Target, a DUF3575 domain-containing protein from Bacteroidota: MKNFFLITLFSLLSFTVFAQSNVRLGYQGVFYPHIGETFFGPNASVEANMGNHFSLNLNIGYLKDHQVIAVNSDIITRSLKFEPEIRFFPRQGLKGFFVGARMSYSNFSSVLKQGNERVSFPTPGEDSVFGFGGVLGFQANFTEHLMLSTSVGLGVESENGEAMPSLTIGMGYRF

Starting nanobody: DVQLVESGGGLVQPGGSLRLSCAASESLFSYTPMAWYRQGPGEQRELVAVILSNGGASYADSVKGRFTISRDNAKNMVYLLMSNLRPEDTAVYYCNRGEDAPWGQGTQVTVSS

This is the structural model for those sequences.
């Protein structure tokens, strides 16, 4: 009885230790139809197998947009995004096609650039926006450790009811 | 689809004051910068004032100290308070997100002695 329980418990713990995980660096874009602008930037992600064909993916992105408002006057808007996402892979091993549910927390800031000078106003407070959406994607393993993840998404944000398409790509190391 | 509608223009004497309003048809993004422009008779459209998402504002030299831009995101409004108006301030005033965005009809401001 005791030996069987210990073997069973060790087997369950070993299964959780063997859960696949990966880290990625990449790029992403989000199109904001309401203002006609696309934010682009680098990202970093970690993903862990949650069992039963599910994973948890956590992404941090630093995106920006550049608007020309007049001759020699531009606005640069930056967005820091934190994006937790639950993914479902019909195949085992966190590979192939997946669907996901994504939440986002985005912090925006802007600066005015006139000529060669940046005009920045130090103000307290942040423009923070919450969002959620769906994701369709594909993951491929190139080697035992090298992998690629790509996805397209469609989401909404708390200040905006319009759907915002997104594209995410990353390459990384599979453990 | 967001439409921007300017209002509050009119005829005013030199030294007078006027408050322009810009109403959005839908929710303004708090992170979207907004600007006021003007176009005088026979002139090119020029930037008058800009307000950033964090509330920071910048003005053209010709209006510094006389004009104040502000925004109320809860009401989807951007304002331009014009004080100590001069005849050279006579123009059609426009509110917009940038030069590449669609323009509204504007609101006429006439300063006459």
């Amino acid at each position: 009885m005791k030996n069987f329980f210990l073997i069973t418990l060790f087997s369950l713990l070993s299964f959780t230790v063997f859960a696949q995980s990966n880290v990625r660096l990449g790029y992403q874009g989000v199109f904001y139809p309401h203002i006609g602008e696309t934010f682009f930037g680098p990202n970093a992600s970690v993903e862990a197998n949650m069992g039963n064909h599910f994973s948890l993916n956590l992404n941090i992105g630093y995106l920006k947009d550049h608007q020309v408002i007049a001759v020699n006057s531009d606005i640069i808007t930056r967005s820091l995004k934190f994006e937790p996402e639950i993914r479902f892979f019909p195949r085992q091993g966190l590979k192939g096609f997946f669907v996901g549910a994504r939440m986002s927390y985005s912090n925006f800031s802007s600066v005015l650039k006139q000529g060669n000078e940046r005009v920045s106003f130090p103000t307290p407070g942040e423009d923070s926006v919450f969002g959620f959406g769906g994701v369709l994607g594909f993951q491929a393993n190139f080697t035992e450790h090298l992998m690629l993840s790509t996805s397209v998404g469609l989401g909404v944000e708390s200040e905006n009811g319009e759907a915002m398409p997104s594209l995410t790509i990353g390459m990384g190391y599979r453990f | 689809d967001v439409q921007l509608v300017e209002s509050g223009g009119g005829l005013v004497q030199p030294g007078g004051s006027l408050r322009l309003s810009c109403a959005a048809s839908e929710s303004l993004f708090s992170y979207t910068p907004m600007a006021w422009y003007r176009q005088g008779p026979g002139e090119q459209r020029e930037l008058v004032a800009v307000i950033l998402s964090n509330g920071g504002a910048s003005y053209a030299d010709s209006v510094k100290g006389r004009f104040t831009i502000s925004r109320d995101n809860a009401k989807n409004m951007v304002y331009l308070l014009m004080s100590n108006l001069r005849p050279e301030d006579t123009a059609v005033y426009y509110c917009n997100r940038g030069e590449d965005a669609p323009w509204g009809q504007g609101t006429q401001v006439t300063v006459s002695s």

The target's site combined a hydrophobic strand surface (Ile69, Ile75, Phe108, Leu112) with loops carrying His34, Ile35 and Phe121, and acids such as Asp127 and Glu159. Numbering is sequential along each chain, with no antibody scheme. All structures and binding outcomes here were predicted by computer, not measured.

The first mutant was Tyr31Trp + Thr32Ile + Ser58Asn. In CDR1, Tyr31 had packed on target Tyr32, Phe108 and Val129 and hydrogen-bonded to Glu157, while Thr32 grazed target Ile35. Ser58, in CDR2, had brushed target Leu112. The way I see it, this was a predicted gain for binding, and it became the current lead. Trp31 traded Glu157 and Val129 for target Ile35 and Phe39, Ile32 packed on Ile35, and Asn58 on Leu112 and Phe121. Fuller packing probably helped, though the credit cannot be divided.

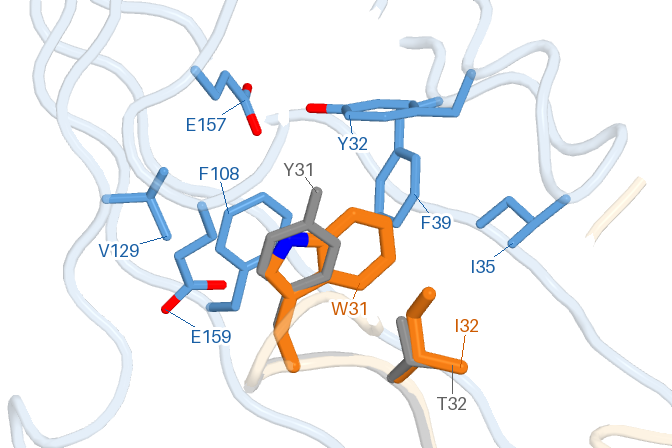
Tyr31Trp + Thr32Ile near target Tyr32, Ile35, Phe39 and Phe108, with old side chains gray, new ones orange and target residues blue. Dashes in these pictures mark polar contacts in a single prediction; some don't hold up in repeat predictions, and the text doesn't count them.

Arg97Gly changed a CDR3 residue that had packed on target Ile35 and hydrogen-bonded to its backbone and to Gln67. The modelled complex was likely far looser than with the current lead. No reliable pose emerged, suggesting that a substantial side chain here anchored the loop.

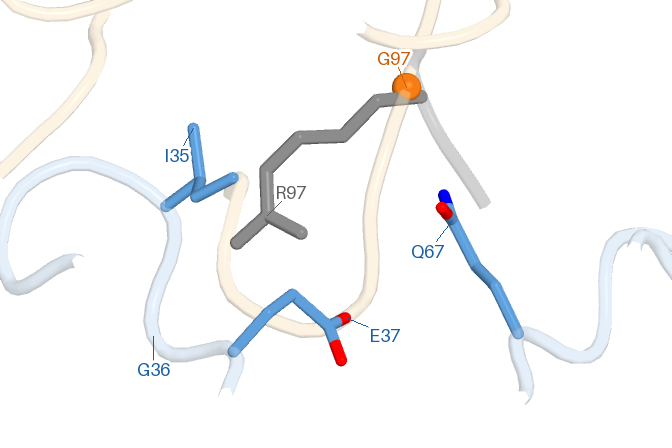
Arg97Gly, overlaid on the earlier pose, near target Ile35, Glu37 and Gln67.

Next came Phe29Pro + Ser30Arg + Arg97Trp. Phe29 had lain against target Tyr32, His34, Glu159 and Asn160, Ser30 had hydrogen-bonded to Glu159, and Arg97 still held Ile35. Predicted effect on affinity: beneficial, so all three were kept. Pro29 and Trp97 packed on target Ile35, and Arg30 formed salt bridges with Asp127 and Glu159. That charge match plausibly contributed, although it was not tested alone.

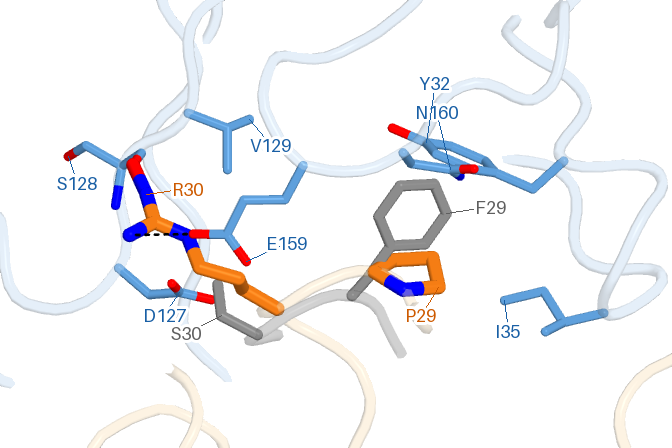
Phe29Pro + Ser30Arg near target Ile35, Asp127 and Glu159.

Trp31Ile + Pro33Thr + Asn54Thr replaced the tryptophan among the target's aromatics, a proline on target Ile75 and a CDR2 asparagine skimming target Glu126. Owing to these substitutions, the predicted complex weakened sharply. With no dependable pose to inspect, I could only suspect the loss of the tryptophan's broad ring.

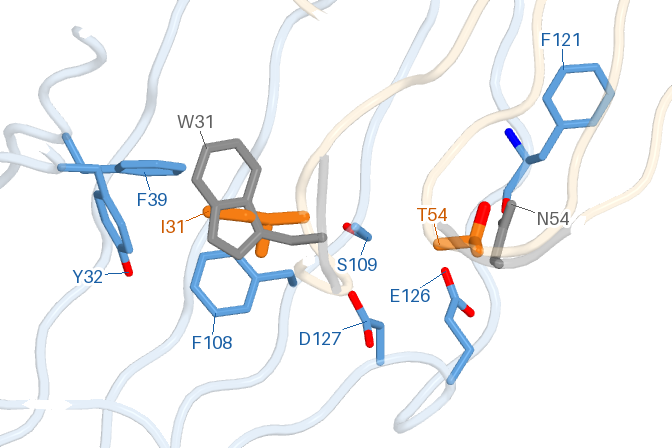
Trp31Ile + Asn54Thr, overlaid on the earlier pose, near target Tyr32, Phe39, Phe108 and Glu126.

Pro33Ala changed only the residue resting on target Ile75. The short version: likely better binding in the model, and a new lead. Ala33 kept that packing and added a backbone hydrogen bond to target Gln67, while Trp31 reached target Asp65. Proline lacks a backbone NH, so restoring one probably allowed the bond.

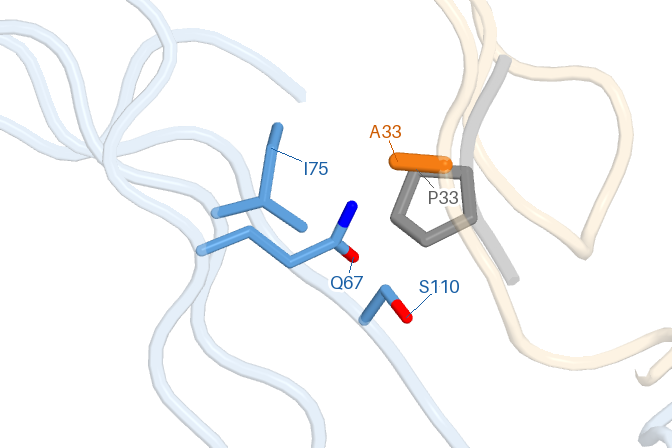
Pro33Ala near target Gln67 and Ile75.

Ser53Asp altered a CDR2 serine in light contact with target Asp127. Binding-wise, this variant was predicted to be severely impaired. Asp53 sat near Asp127, and the binder's Arg30 lost its salt bridge to that residue. Repulsion between the carboxylates was the likely cause.

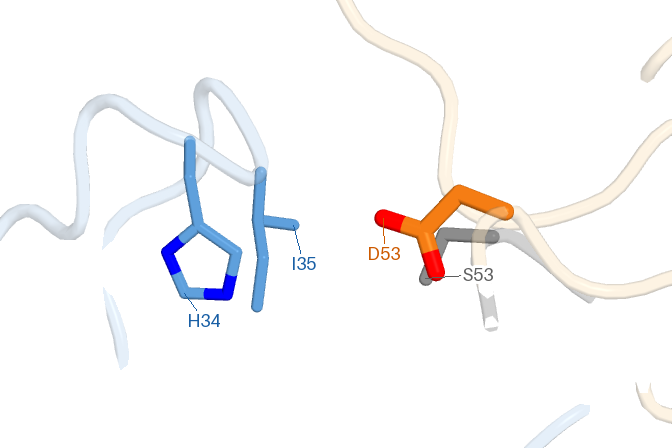
Ser53Asp, with the old binder overlaid on the new pose, near target His34 and Ile35.

Trp31Tyr + Ala33Pro + Trp97Arg restored three starting residues. Trp31 had spanned a pocket including target Tyr32, Ile35, Phe39 and Phe108, Ala33 had bonded to Gln67, and Trp97 had held Ile35. I read the prediction as a large loss for binding. Tyr31 regained target Glu157 and Arg97 paired with target Glu37, but the pocket was less filled and Pro33 lacked the Gln67 bond. The added polar contacts apparently could not compensate.

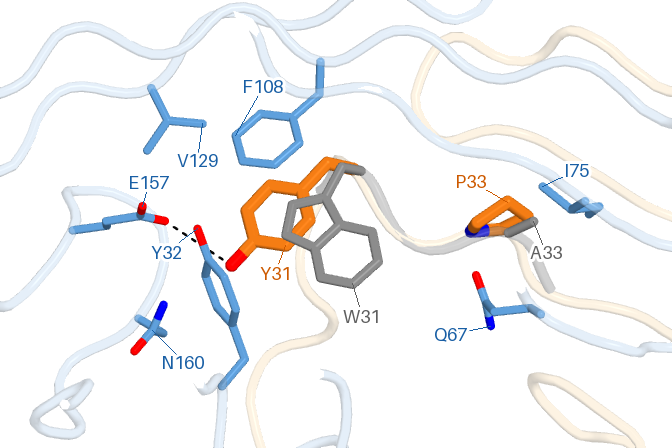
Trp31Tyr + Ala33Pro near target Tyr32, Gln67, Phe108 and Glu157.

In Leu28Ile + Pro29Leu + Arg30Phe, the outgoing Leu28 had grazed target Ile35, Pro29 had packed on Tyr32 and Ile35, and Arg30 had bridged Asp127 and Glu159. The computed complex was likely much looser than with the current lead. The binder shifted, none of the new residues packed firmly, and Trp31 left target Tyr32 and Ile35. The salt bridges and proline's rigidity may both have been positioning CDR1.

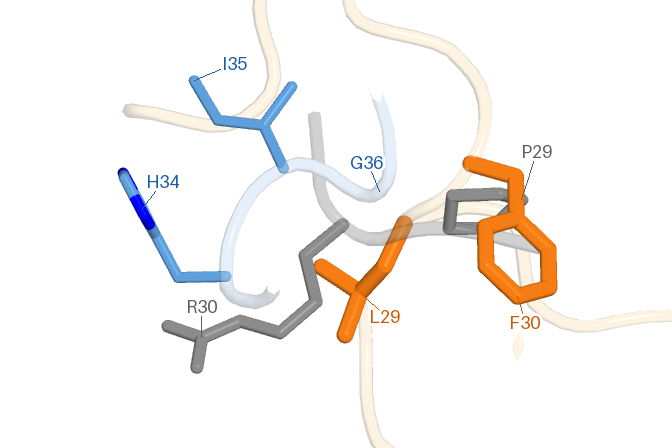
Pro29Leu + Arg30Phe, with the old binder overlaid on the new pose, near target His34, Ile35 and Gly36.

Pro29Phe + Ile32Asp + Asn54Tyr replaced two residues packed on target Ile35 and one lightly touching the loop around target Gly125. Expected effect on affinity: strongly detrimental. In a shifted pose, Tyr54 found target Ile35, Ser110 and Asp127, but Phe29 had no stable partner and Arg30 lost both salt bridges. Phe29 had been tolerated earlier, so I suspected the charge at 32 or the bulk at 54.

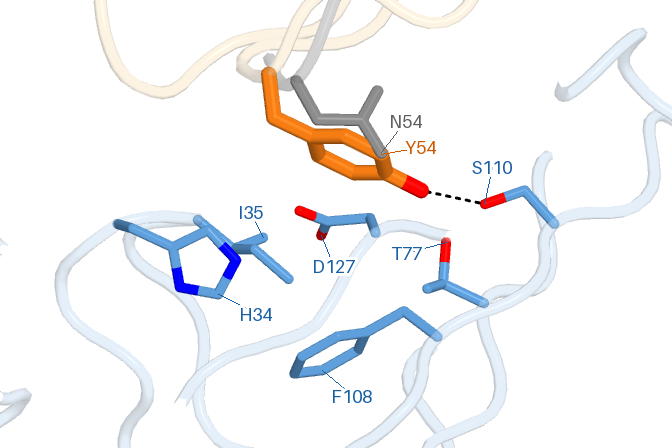
Asn54Tyr, with the old binder overlaid on the new pose, near target Ile35, Ser110 and Asp127.

Ile32Leu swapped isomers at a position packed on target Ile35. With this substitution the modelled complex strengthened, and it took over as the current lead. Leu32 still packed on Ile35, and the binder's Glu26 came near target Glu162, a like charge. These contacts did not explain the gain.

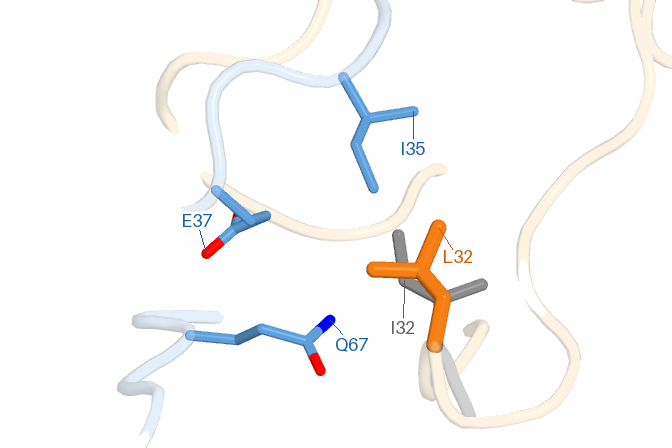
Ile32Leu near target Ile35, Glu37 and Gln67.

Ser53Leu + Glu99Leu changed a serine grazing target Ser110 and Asp127, and a CDR3 glutamate paired backbone to backbone with target Val68. In short, the prediction was better binding, and both were carried forward. Leu53 packed on target Phe108, Ser110, Gly125 and Glu126, whose backbone now bonded to the binder's Asn54. Leu99 kept the backbone pairing and covered target Val68, Ile69 and Ala70. Either leucine could have helped by burying nonpolar surface.

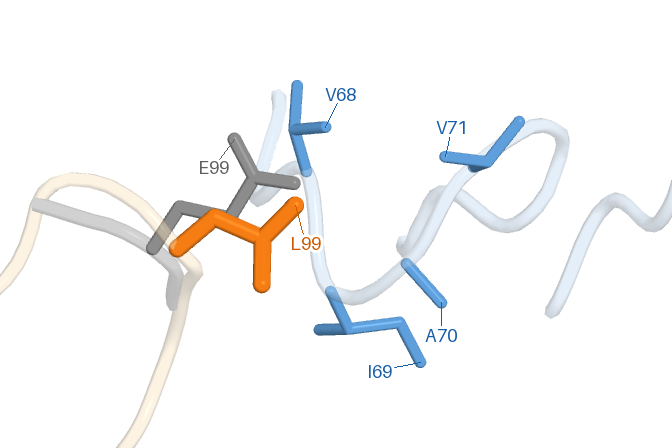
Glu99Leu near target Val68, Ile69 and Ala70.

Leu52Asp + Leu53Pro replaced adjacent CDR2 leucines, one on target Ile75, Ser110, Val111 and Phe121, the other reaching Phe108. As for binding, the model had this variant impaired. Asp52 kept target Phe121 and bonded to the Gly125 backbone, while Pro53 made no lasting contact. That bond seemed a poor trade for the lost packing.

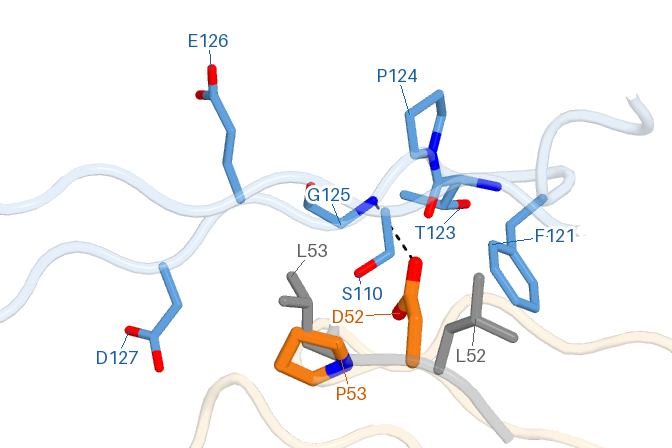
Leu52Asp + Leu53Pro near target Ser110, Phe121 and Gly125.

Glu26Tyr + Leu53Ile + Leu99Val changed the acid near target Glu162 and the leucines on target Phe108 and Val68. To my eye the prediction was a non-event for binding, and the current lead stayed. Tyr26 packed on target His34 and Glu162, Ile53 still reached Phe108, and Val99 held Val68 and Ile69. Similar hydrophobes seemed acceptable, though small gains and losses could have cancelled.

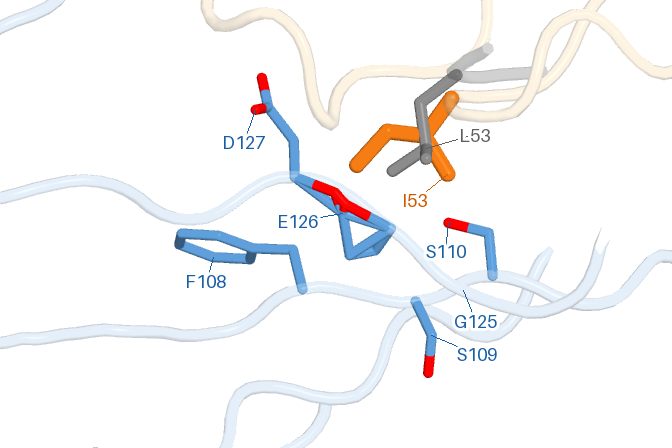
Leu53Ile near target Phe108, Ser109 and Asp127.

Trp31Asn + Leu99Val replaced the pocket-filling tryptophan and the leucine along target Val68 to Ala70. The predicted complex was likely far looser than with the current lead. The binder moved, and Asn31 merely brushed target His34 and Ile35. Since Val99 had just been tolerated, the vacated pocket was the probable cause.

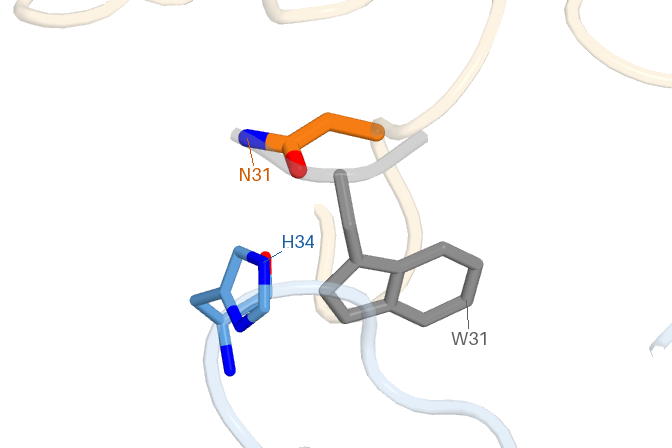
Trp31Asn, with the old binder overlaid on the new pose, near target His34.

Gly98Trp enlarged a CDR3 residue that had skimmed target Val68 and Ile69. Computed effect on affinity: heavily detrimental. Trp98 only grazed Val68, so the contacts explained little. The loop may have needed glycine's size or backbone freedom.

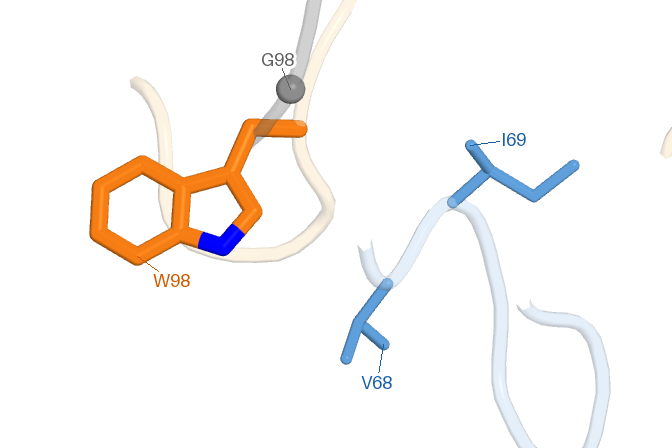
Gly98Trp near target Val68 and Ile69.

Leu53Ser + Trp97Arg + Leu99Arg replaced side chains packed on target Phe108, on Ile35 and Glu37, and on Val68 to Ala70, respectively. Owing to this set, the modelled complex weakened. The CDR3 backbone bonds survived and Arg97 still held target Ile35, but Ser53 made only glancing contacts and Arg99 no longer packed. Reduced hydrophobic coverage was the likely reason.

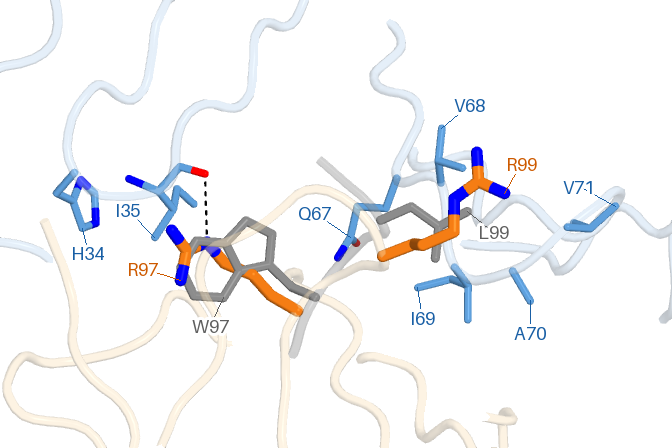
Trp97Arg + Leu99Arg near target Ile35, Gln67, Val68 and Ile69.

The best design overall carried Phe29Pro + Ser30Arg + Tyr31Trp + Thr32Leu + Pro33Ala + Ser53Leu + Ser58Asn + Arg97Trp + Glu99Leu. It was predicted to bind far better than the start, with a confidently modelled interface.

Its sequence: DVQLVESGGGLVQPGGSLRLSCAASESLPRWLAMAWYRQGPGEQRELVAVILLNGGANYADSVKGRFTISRDNAKNMVYLLMSNLRPEDTAVYYCNWGLDAPWGQGTQVTVSS

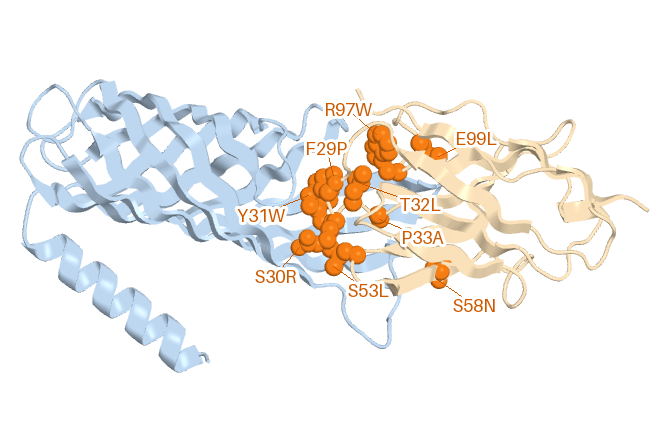
The whole final complex, with the target pale blue, the binder pale orange and side chains that differ from the start as orange spheres.

For this target, the predictions favored a CDR1 with tryptophan at 31 in the target's Tyr32, Phe39 and Phe108 pocket, arginine at 30 facing its Asp127 and Glu159, and proline at 29 and leucine at 32 on its Ile35. Alanine at 33 offered a backbone NH to target Gln67. They also favored aliphatic side chains at binder positions 52, 53 and 99, a large one at 97 and glycine at 98, with framework Tyr37 and Leu47 resting on target Ile69. They disfavored an acid at 53, glycine at 97 and tryptophan at 98, each tested alone. Shrinking 31, removing Arg30 and putting acids at 32 or 52 also looked unfavorable, though only in combination with other substitutions.